# Interface replacements in a minibinder against a Xanthomonadales N-acetyltransferase

The target was an N-acetyltransferase from Xanthomonadales.

Target sequence: MHTVDLFPHTFAGLRLRALRLDDLDAFHAYRRDPAVARFQGWPPMDRPACEAFLREQAGHDALVPDGWRQLAIARAADDVLIGDVGLWLSADATQIEFGLSITPGAQGQGHGTACVRGLLARLACIPSLREIQAASDLRNLPCLALLQRAGMTPSHRREDEYKGEWCVEQVFVTRLDPHRPALADPTPSD

Starting binder sequence: MKKELLKKFFKAVFRAWWNGEITFLEARDILEEAKDNADPEDRELLKAYIHELHRAHSISFER

Folding the sequences together gives this model.
């Protein structure tokens, strides 16, 4: 199942890496923001909640079969956290679901699209992987456009009542060729 | 039905998390404990609810 060491991974001026306790100030800054949470699946987090979450996640970048892993999205130049991504891996390693959050100060600069594109390319290195999914609230037009720009395709919609209101999400997918060549990590300096 | 009781249980835990009464980790731990103590059919449904909680915590953003 784990045939490639996927993270940390640097691309397009971004780095996907394990979360760290010293990410706390940056993580709390956007996770506390109600404007960020409006179409997110999570409520604003206070600082003790952020610290507890980071303590649990810190130092872990391996995907978890039948489980979730949260990673940092950092600027490559200075390793400063600008967001986070959650990744769920199915027990048989054929499916991944993901979601991400980007700090408001880094939005509108193409970081979200670049992050999704690089993430999709990196996850394709998992030989068993067949399908990658992401979902967004139908009202979150920038996120829908971002997923589409990154090359994902709309698949189906999910509806349920939670958060005290009726929510409709658009699910996007990328399907991977089961016969695609296995990729060794390129060594461009070689 | 047992399914309906599990759905109400999940919605109560989710609402408590959403309203800030408990943290994500507390909500997850409550659901995981219920899953660990459940029979096989209920366990699969609780796994789906735990997945939904994680999805909500991990999804998604840009303004």
């Amino acid at each position: 199942m784990h045939t490639v060491d996927l993270f940390p991974h640097t691309f397009a001026g971004l780095r996907l890496r394990a979360l760290r306790l010293d990410d706390l100030d940056a993580f709390h800054a956007y996770r506390r923001d109600p404007a960020v949470a409006r179409f997110q699946g999570w409520p604003p987090m206070d600082r003790p909640a952020c610290e507890a979450f980071l303590r649990e996640q810190a130092g872990h970048d391996a995907l978890v079969p039948d489980g979730w892993r949260q990673l940092a999205i950092a600027r490559a130049a200075d390793d400063v956290l600008i967001g986070d991504v959650g990744l769920w891996l199915s027990a048989d390693a054929t499916q991944i679901e993901f979601g991400l959050s980007i700090t408001p100060g880094a939005q509108g600069q193409g970081h979200g699209t670049a992050c999704v594109r690089g993430l999709l390319a990196r996850l394709a290195c998992i030989p068993s992987l067949r399908e990658i999914q992401a979902a967004s609230d139908l009202r979150n037009l920038p996120c829908l456009a971002l997923l589409q720009r990154a090359g994902m395709t709309p698949s189906h919609r999910r509806e349920d009542e939670y958060k005290g209101e009726w929510c409709v999400e658009q699910v996007f997918v990328t399907r991977l060729d089961p016969h695609r060549p296995a990729l060794a990590d390129p060594t461009p300096s070689d | 039905m047992k399914k309906e009781l599990l759905k109400k249980f999940f919605k109560a835990v989710f609402r408590a998390w959403w309203n800030g009464e408990i943290t994500f980790l507390e909500a997850r731990d409550i659901l995981e404990e219920a899953k660990d103590n459940a029979d096989p059919e209920d366990r699969e449904l609780l796994k789906a609810y735990i997945h939904e909680l994680h999805r909500a915590h991990s999804i998604s953003f840009e303004r």

All structures were predicted, and every binding outcome was computed from them rather than measured.

## The C-terminal tail and the helical faces

The first candidate, I59S, raised predicted affinity greatly and became the working design. In the binder's tail, isoleucine had only grazed target residues including Q40, G41 and L100. Serine settled against target Q40 and hydrogen-bonded to the G41 backbone, while its own backbone bonded to target S101. A small polar residue probably suited these backbone groups better than a branched hydrocarbon.

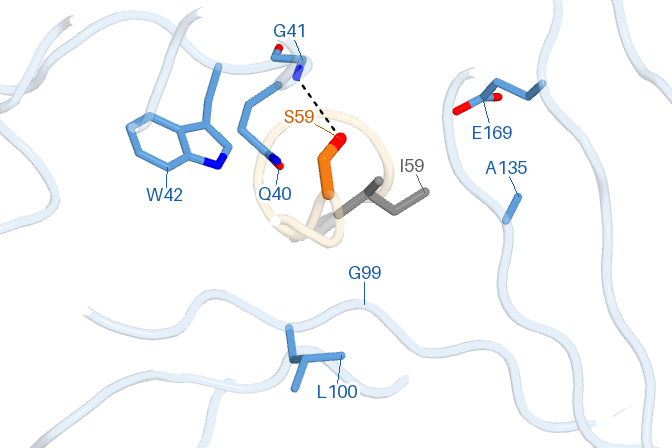
I59S near target Q40, G41 and L100, with the old side chain gray, the new one orange and target residues blue. The close-ups each come from a single predicted structure, whose polar contacts are dashed; the text follows the consensus of the predictions, so the two can differ.

With L25A, in the binder's second helix, predicted affinity fell sharply. Leucine had rested against target A52 and F53, whereas alanine made no lasting contact and was presumably too short to cover this hydrophobic patch. The hydrogen bonds from binder S59 to target G41 and S101 also disappeared.

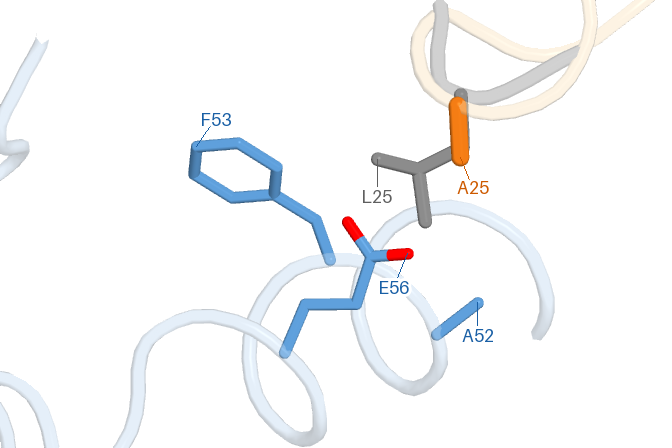
L25A beside target A52, F53 and E56.

H51L, in the third helix, was expected to reduce affinity. Both side chains lay against target W68 and W88, but only histidine hydrogen-bonded to target E97. The position therefore seemed to benefit from a polar group as well as contact with the aromatic rings.

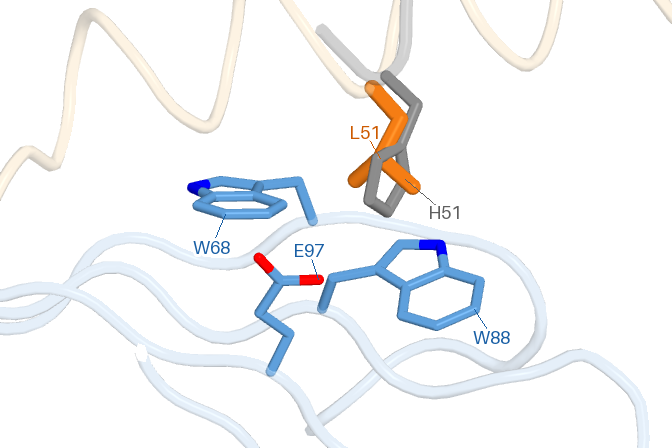
H51L with target W68, W88 and E97.

The candidate T23E+L25Y brought a large fall in predicted affinity. Binder T23, in the loop before the second helix, had touched target A49, close to the patch covered by binder L25. The altered binder could not be placed reliably on the target, so its contacts were unknown, and neither replacement could be blamed individually.

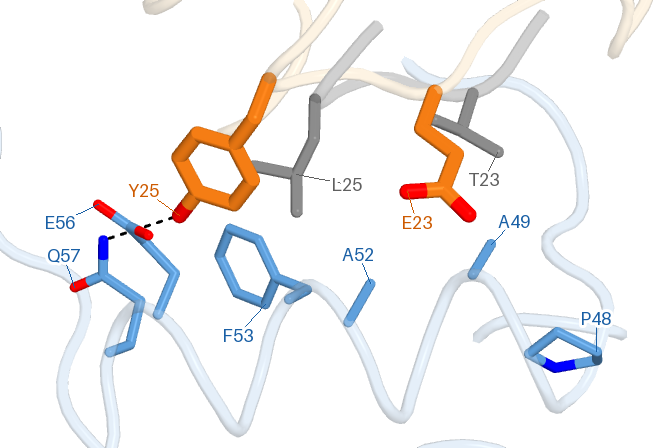
T23E+L25Y with target A49, A52, F53 and E56.

## The third helix and the chain terminus

Predicted affinity fell with K47E. This third-helix lysine had formed a salt bridge with target D66, and glutamate found no stable partner. Reversing the charge probably removed a useful attraction, which a new contact between binder E52 and target Y162 did not offset.

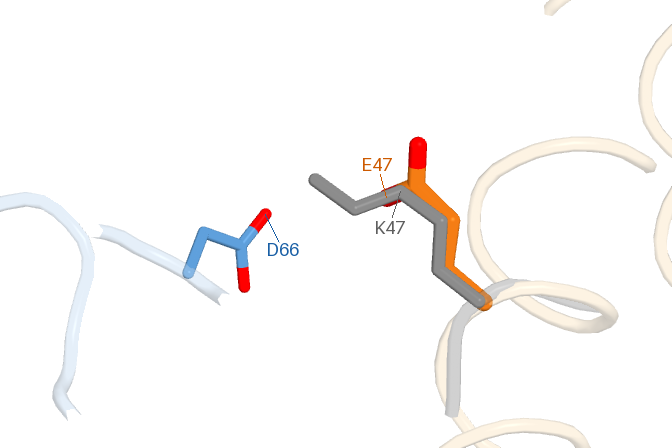
K47E and target D66.

R63H, at the binder's last residue, left predicted affinity essentially unchanged and was not retained. Histidine preserved the backbone hydrogen bond to target Q107 and added contact with target P142. A bond made through the main chain plausibly depended little on the side chain.

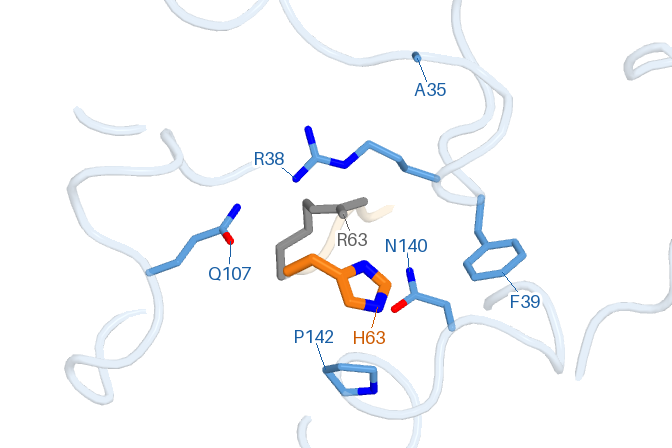
R63H near target R38, Q107 and P142.

H54I was expected to reduce affinity severely. The third-helix histidine had leaned on target W68, and isoleucine reached both W68 and W88. However, binder H51 and R55 lost their contacts with target W68, while the first helix gained salt bridges to target D160 and lost the contact between binder F10 and target Y162. The β-branched side chain may have disturbed the seating of the helices.

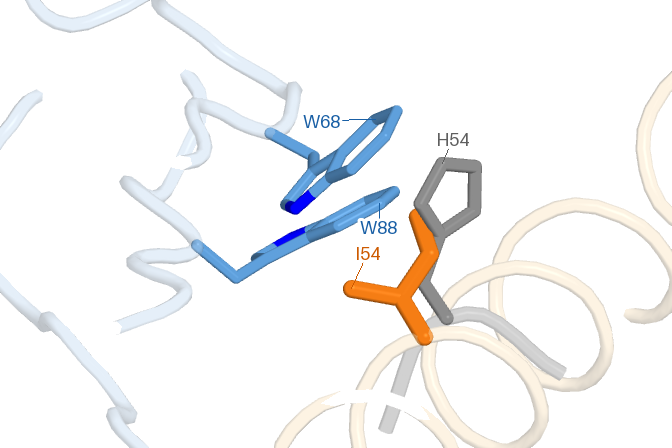
H54I beside target W68 and W88.

Predicted affinity rose with H57F, which was carried into the working design. Near the end of the third helix, histidine had contacted target M45 and F53 and made a backbone hydrogen bond to target R31. Phenylalanine kept these interactions and also pressed against target R31 and Q70, suggesting that the larger, nonpolar ring filled the site more completely.

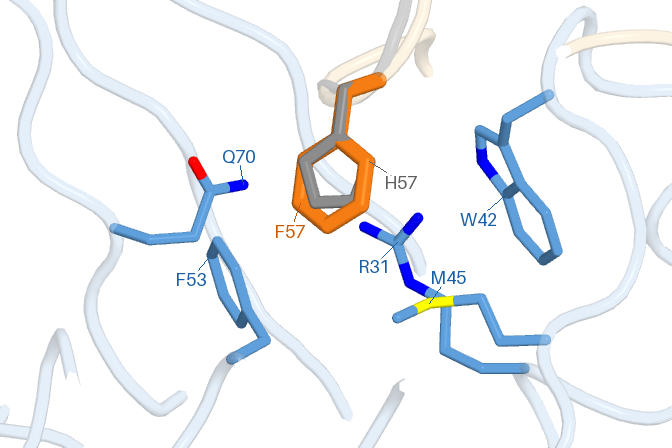
H57F among target R31, M45, F53 and Q70.

## The first two helices and the tail

R15D, in the first helix, made no appreciable difference to predicted affinity, and arginine was kept. It had only brushed target Y162, and aspartate similarly skimmed target K163. The position appeared too peripheral for its charge to matter much.

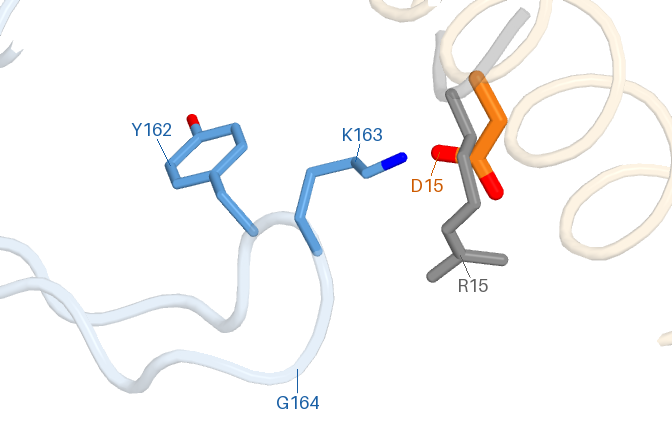
R15D near target Y162, K163 and G164.

The tail replacement S59Y lowered predicted affinity. Tyrosine hydrogen-bonded to target E97 and lay against target F98, G99 and A135, while its backbone bonded to target W42 in place of S101. Farther along, binder F61 lost contact with target V36 and Q107, and binder E62 with target C143. Together with the earlier isoleucine, this suggested that bulk at position 59 hindered the fit of the tail, even when it added local contacts.

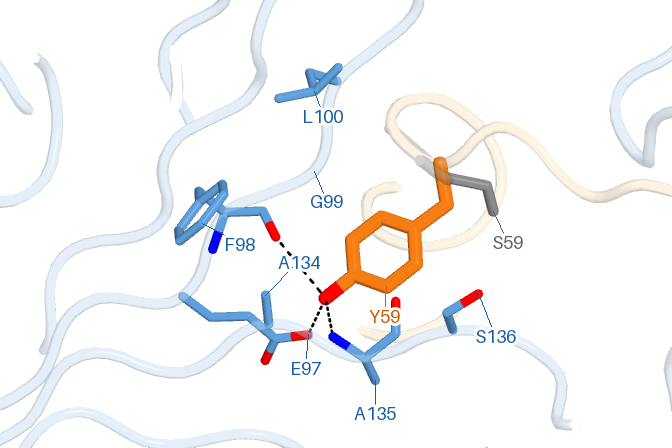
S59Y with target E97, F98, G99 and A135.

For L25M+E62N, predicted affinity held roughly steady, and neither replacement was adopted. Methionine still covered target A52 and F53 and also reached E56, consistent with a conservative hydrophobic exchange. In the tail, glutamate had bonded to the backbone of target G108 and contacted P142, C143 and L146, whereas asparagine lay loosely near target F39, Q40, G41 and D137. Opposing effects of the two replacements could not be excluded.

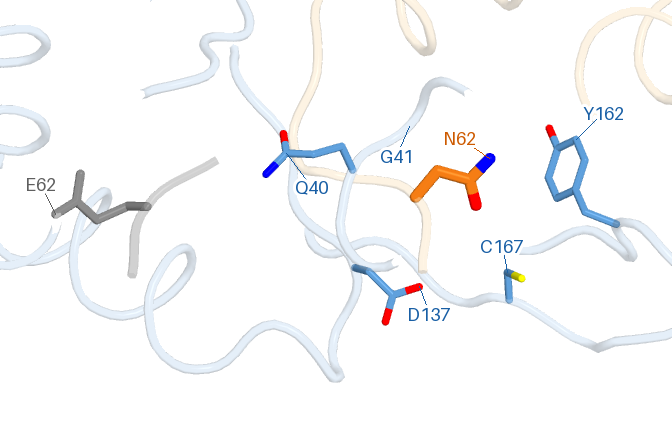
E62N near target Q40, G41 and D137, with the old binder superimposed on the new pose.

K11L was likewise about neutral for predicted affinity and was set aside. Leucine gave up the first-helix lysine's salt bridge with target E161 but maintained contact with target Y162. That bridge was apparently dispensable, at least while a side chain still met the tyrosine ring.

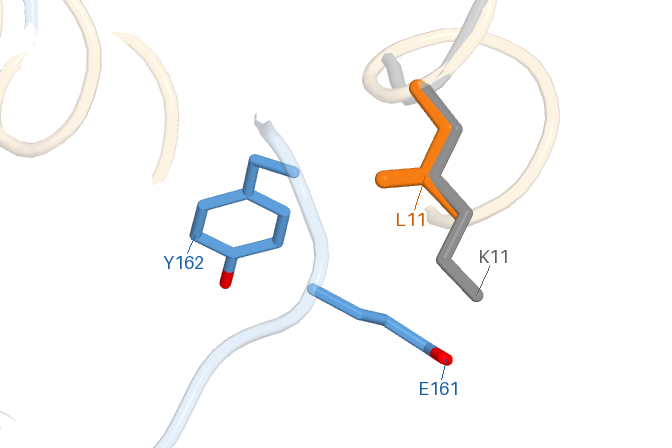
K11L beside target E161 and Y162.

A steep fall in predicted affinity followed L25K. Lysine touched target E56 but abandoned A52 and F53. Considered alongside alanine and methionine, it suggested that binder position 25 needed both reach and nonpolar character, and that a nearby acidic residue offered little compensation.

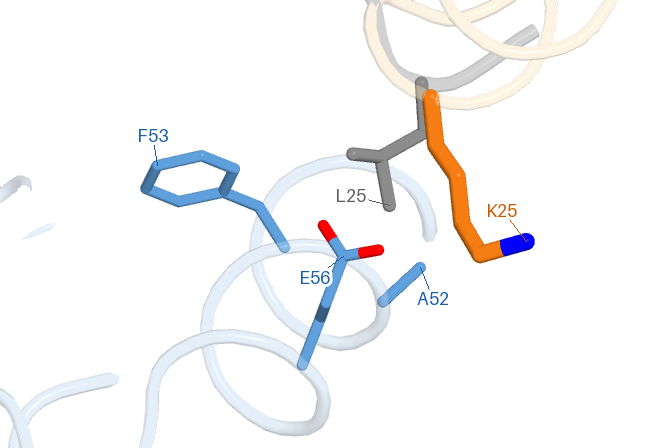
L25K with target A52, F53 and E56.

## The tail backbone and the adjoining helix

F61G was expected to enhance affinity and entered the working design. The tail phenylalanine had contacted target V36, Q40 and Q107 and shared a main-chain hydrogen bond with target L100. Glycine made only a backbone hydrogen bond to target Q40, and binder W17 and S58 also lost interactions. The contacts did not explain the gain, although reduced bulk or greater backbone freedom may have eased the tail's fit.

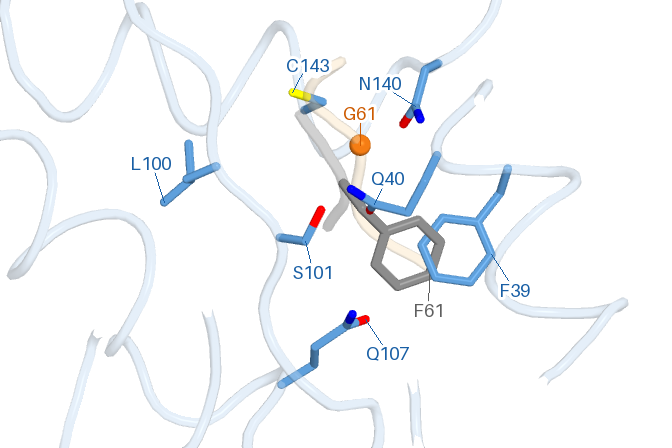
F61G near target Q40, L100 and Q107.

With D42N+E62G, predicted affinity rose, and both replacements were retained. Binder position 42, in the third helix, had no persistent target contact before or after. At position 62, glutamate's contacts with target Q107, P142 and C143 gave way to hydrogen bonds from the glycine backbone to target N140 and the main chain of F39 and Q40. Glycine's flexibility offered a plausible explanation, but neither replacement was tested alone.

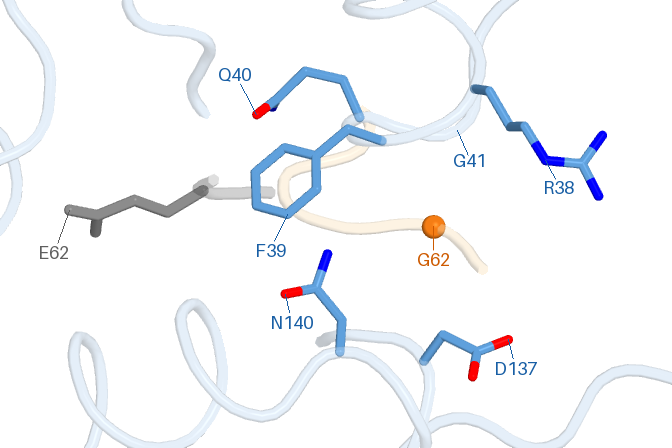
E62G near target F39, Q40 and N140, with the old binder superimposed on the new pose.

F57L reduced predicted affinity, so phenylalanine stayed. Leucine preserved the backbone bond to target R31 and the contact with F53, but no longer nestled against target R31, M45 or Q70. Since phenylalanine also outperformed histidine, this site seemed to favor a side chain that was both broad and nonpolar.

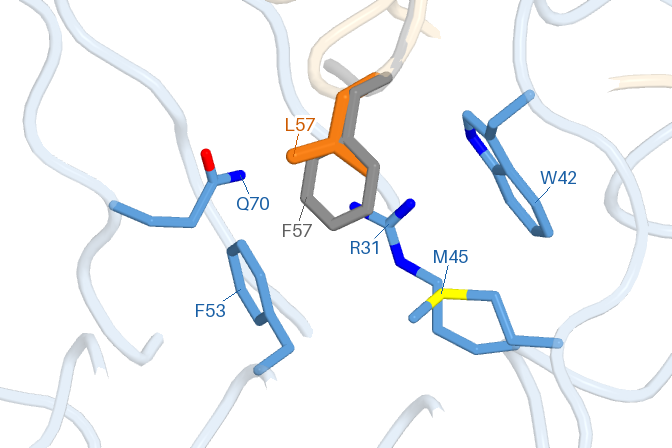
F57L among target R31, M45, F53 and Q70.

## The interface as a whole

The best design combined D42N+H57F+I59S+F61G+E62G. Its predicted affinity was far above that of the starting binder, and its interface was modelled with confidence.

Final binder sequence: MKKELLKKFFKAVFRAWWNGEITFLEARDILEEAKDNADPENRELLKAYIHELHRAFSSSGGR

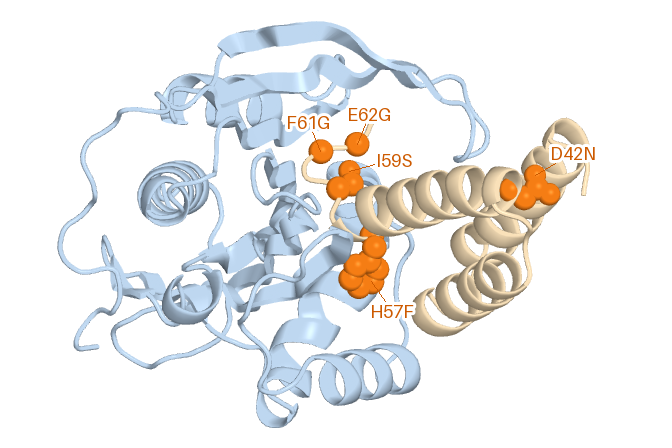
The whole final complex, with the target pale blue, the binder pale orange and side chains that differ from the start shown as orange spheres.

On the binder's helices, the predictions favored a sizeable nonpolar residue at position 25, against target A52 and F53, and phenylalanine at 57, against target M45 and F53. They also favored keeping histidines at 51 and 54 beside target W68, with the former bonding to target E97, and a positive charge at 47 opposite target D66. Binder F14, W17, W18, F24, R28, R55 and S58 contacted the target in both the starting and final models but were never varied. Binder positions 11, 15 and 63 tolerated the replacements tried.

In the tail, the predictions favored small residues that allowed hydrogen bonding along target F39 to G41: serine at 59, glycine at 61 and, less certainly, glycine at 62. They argued against a bulky residue at binder position 59, a short or charged one at 25, an acidic one at 47, and the aliphatic replacements tried at 51, 54 and 57.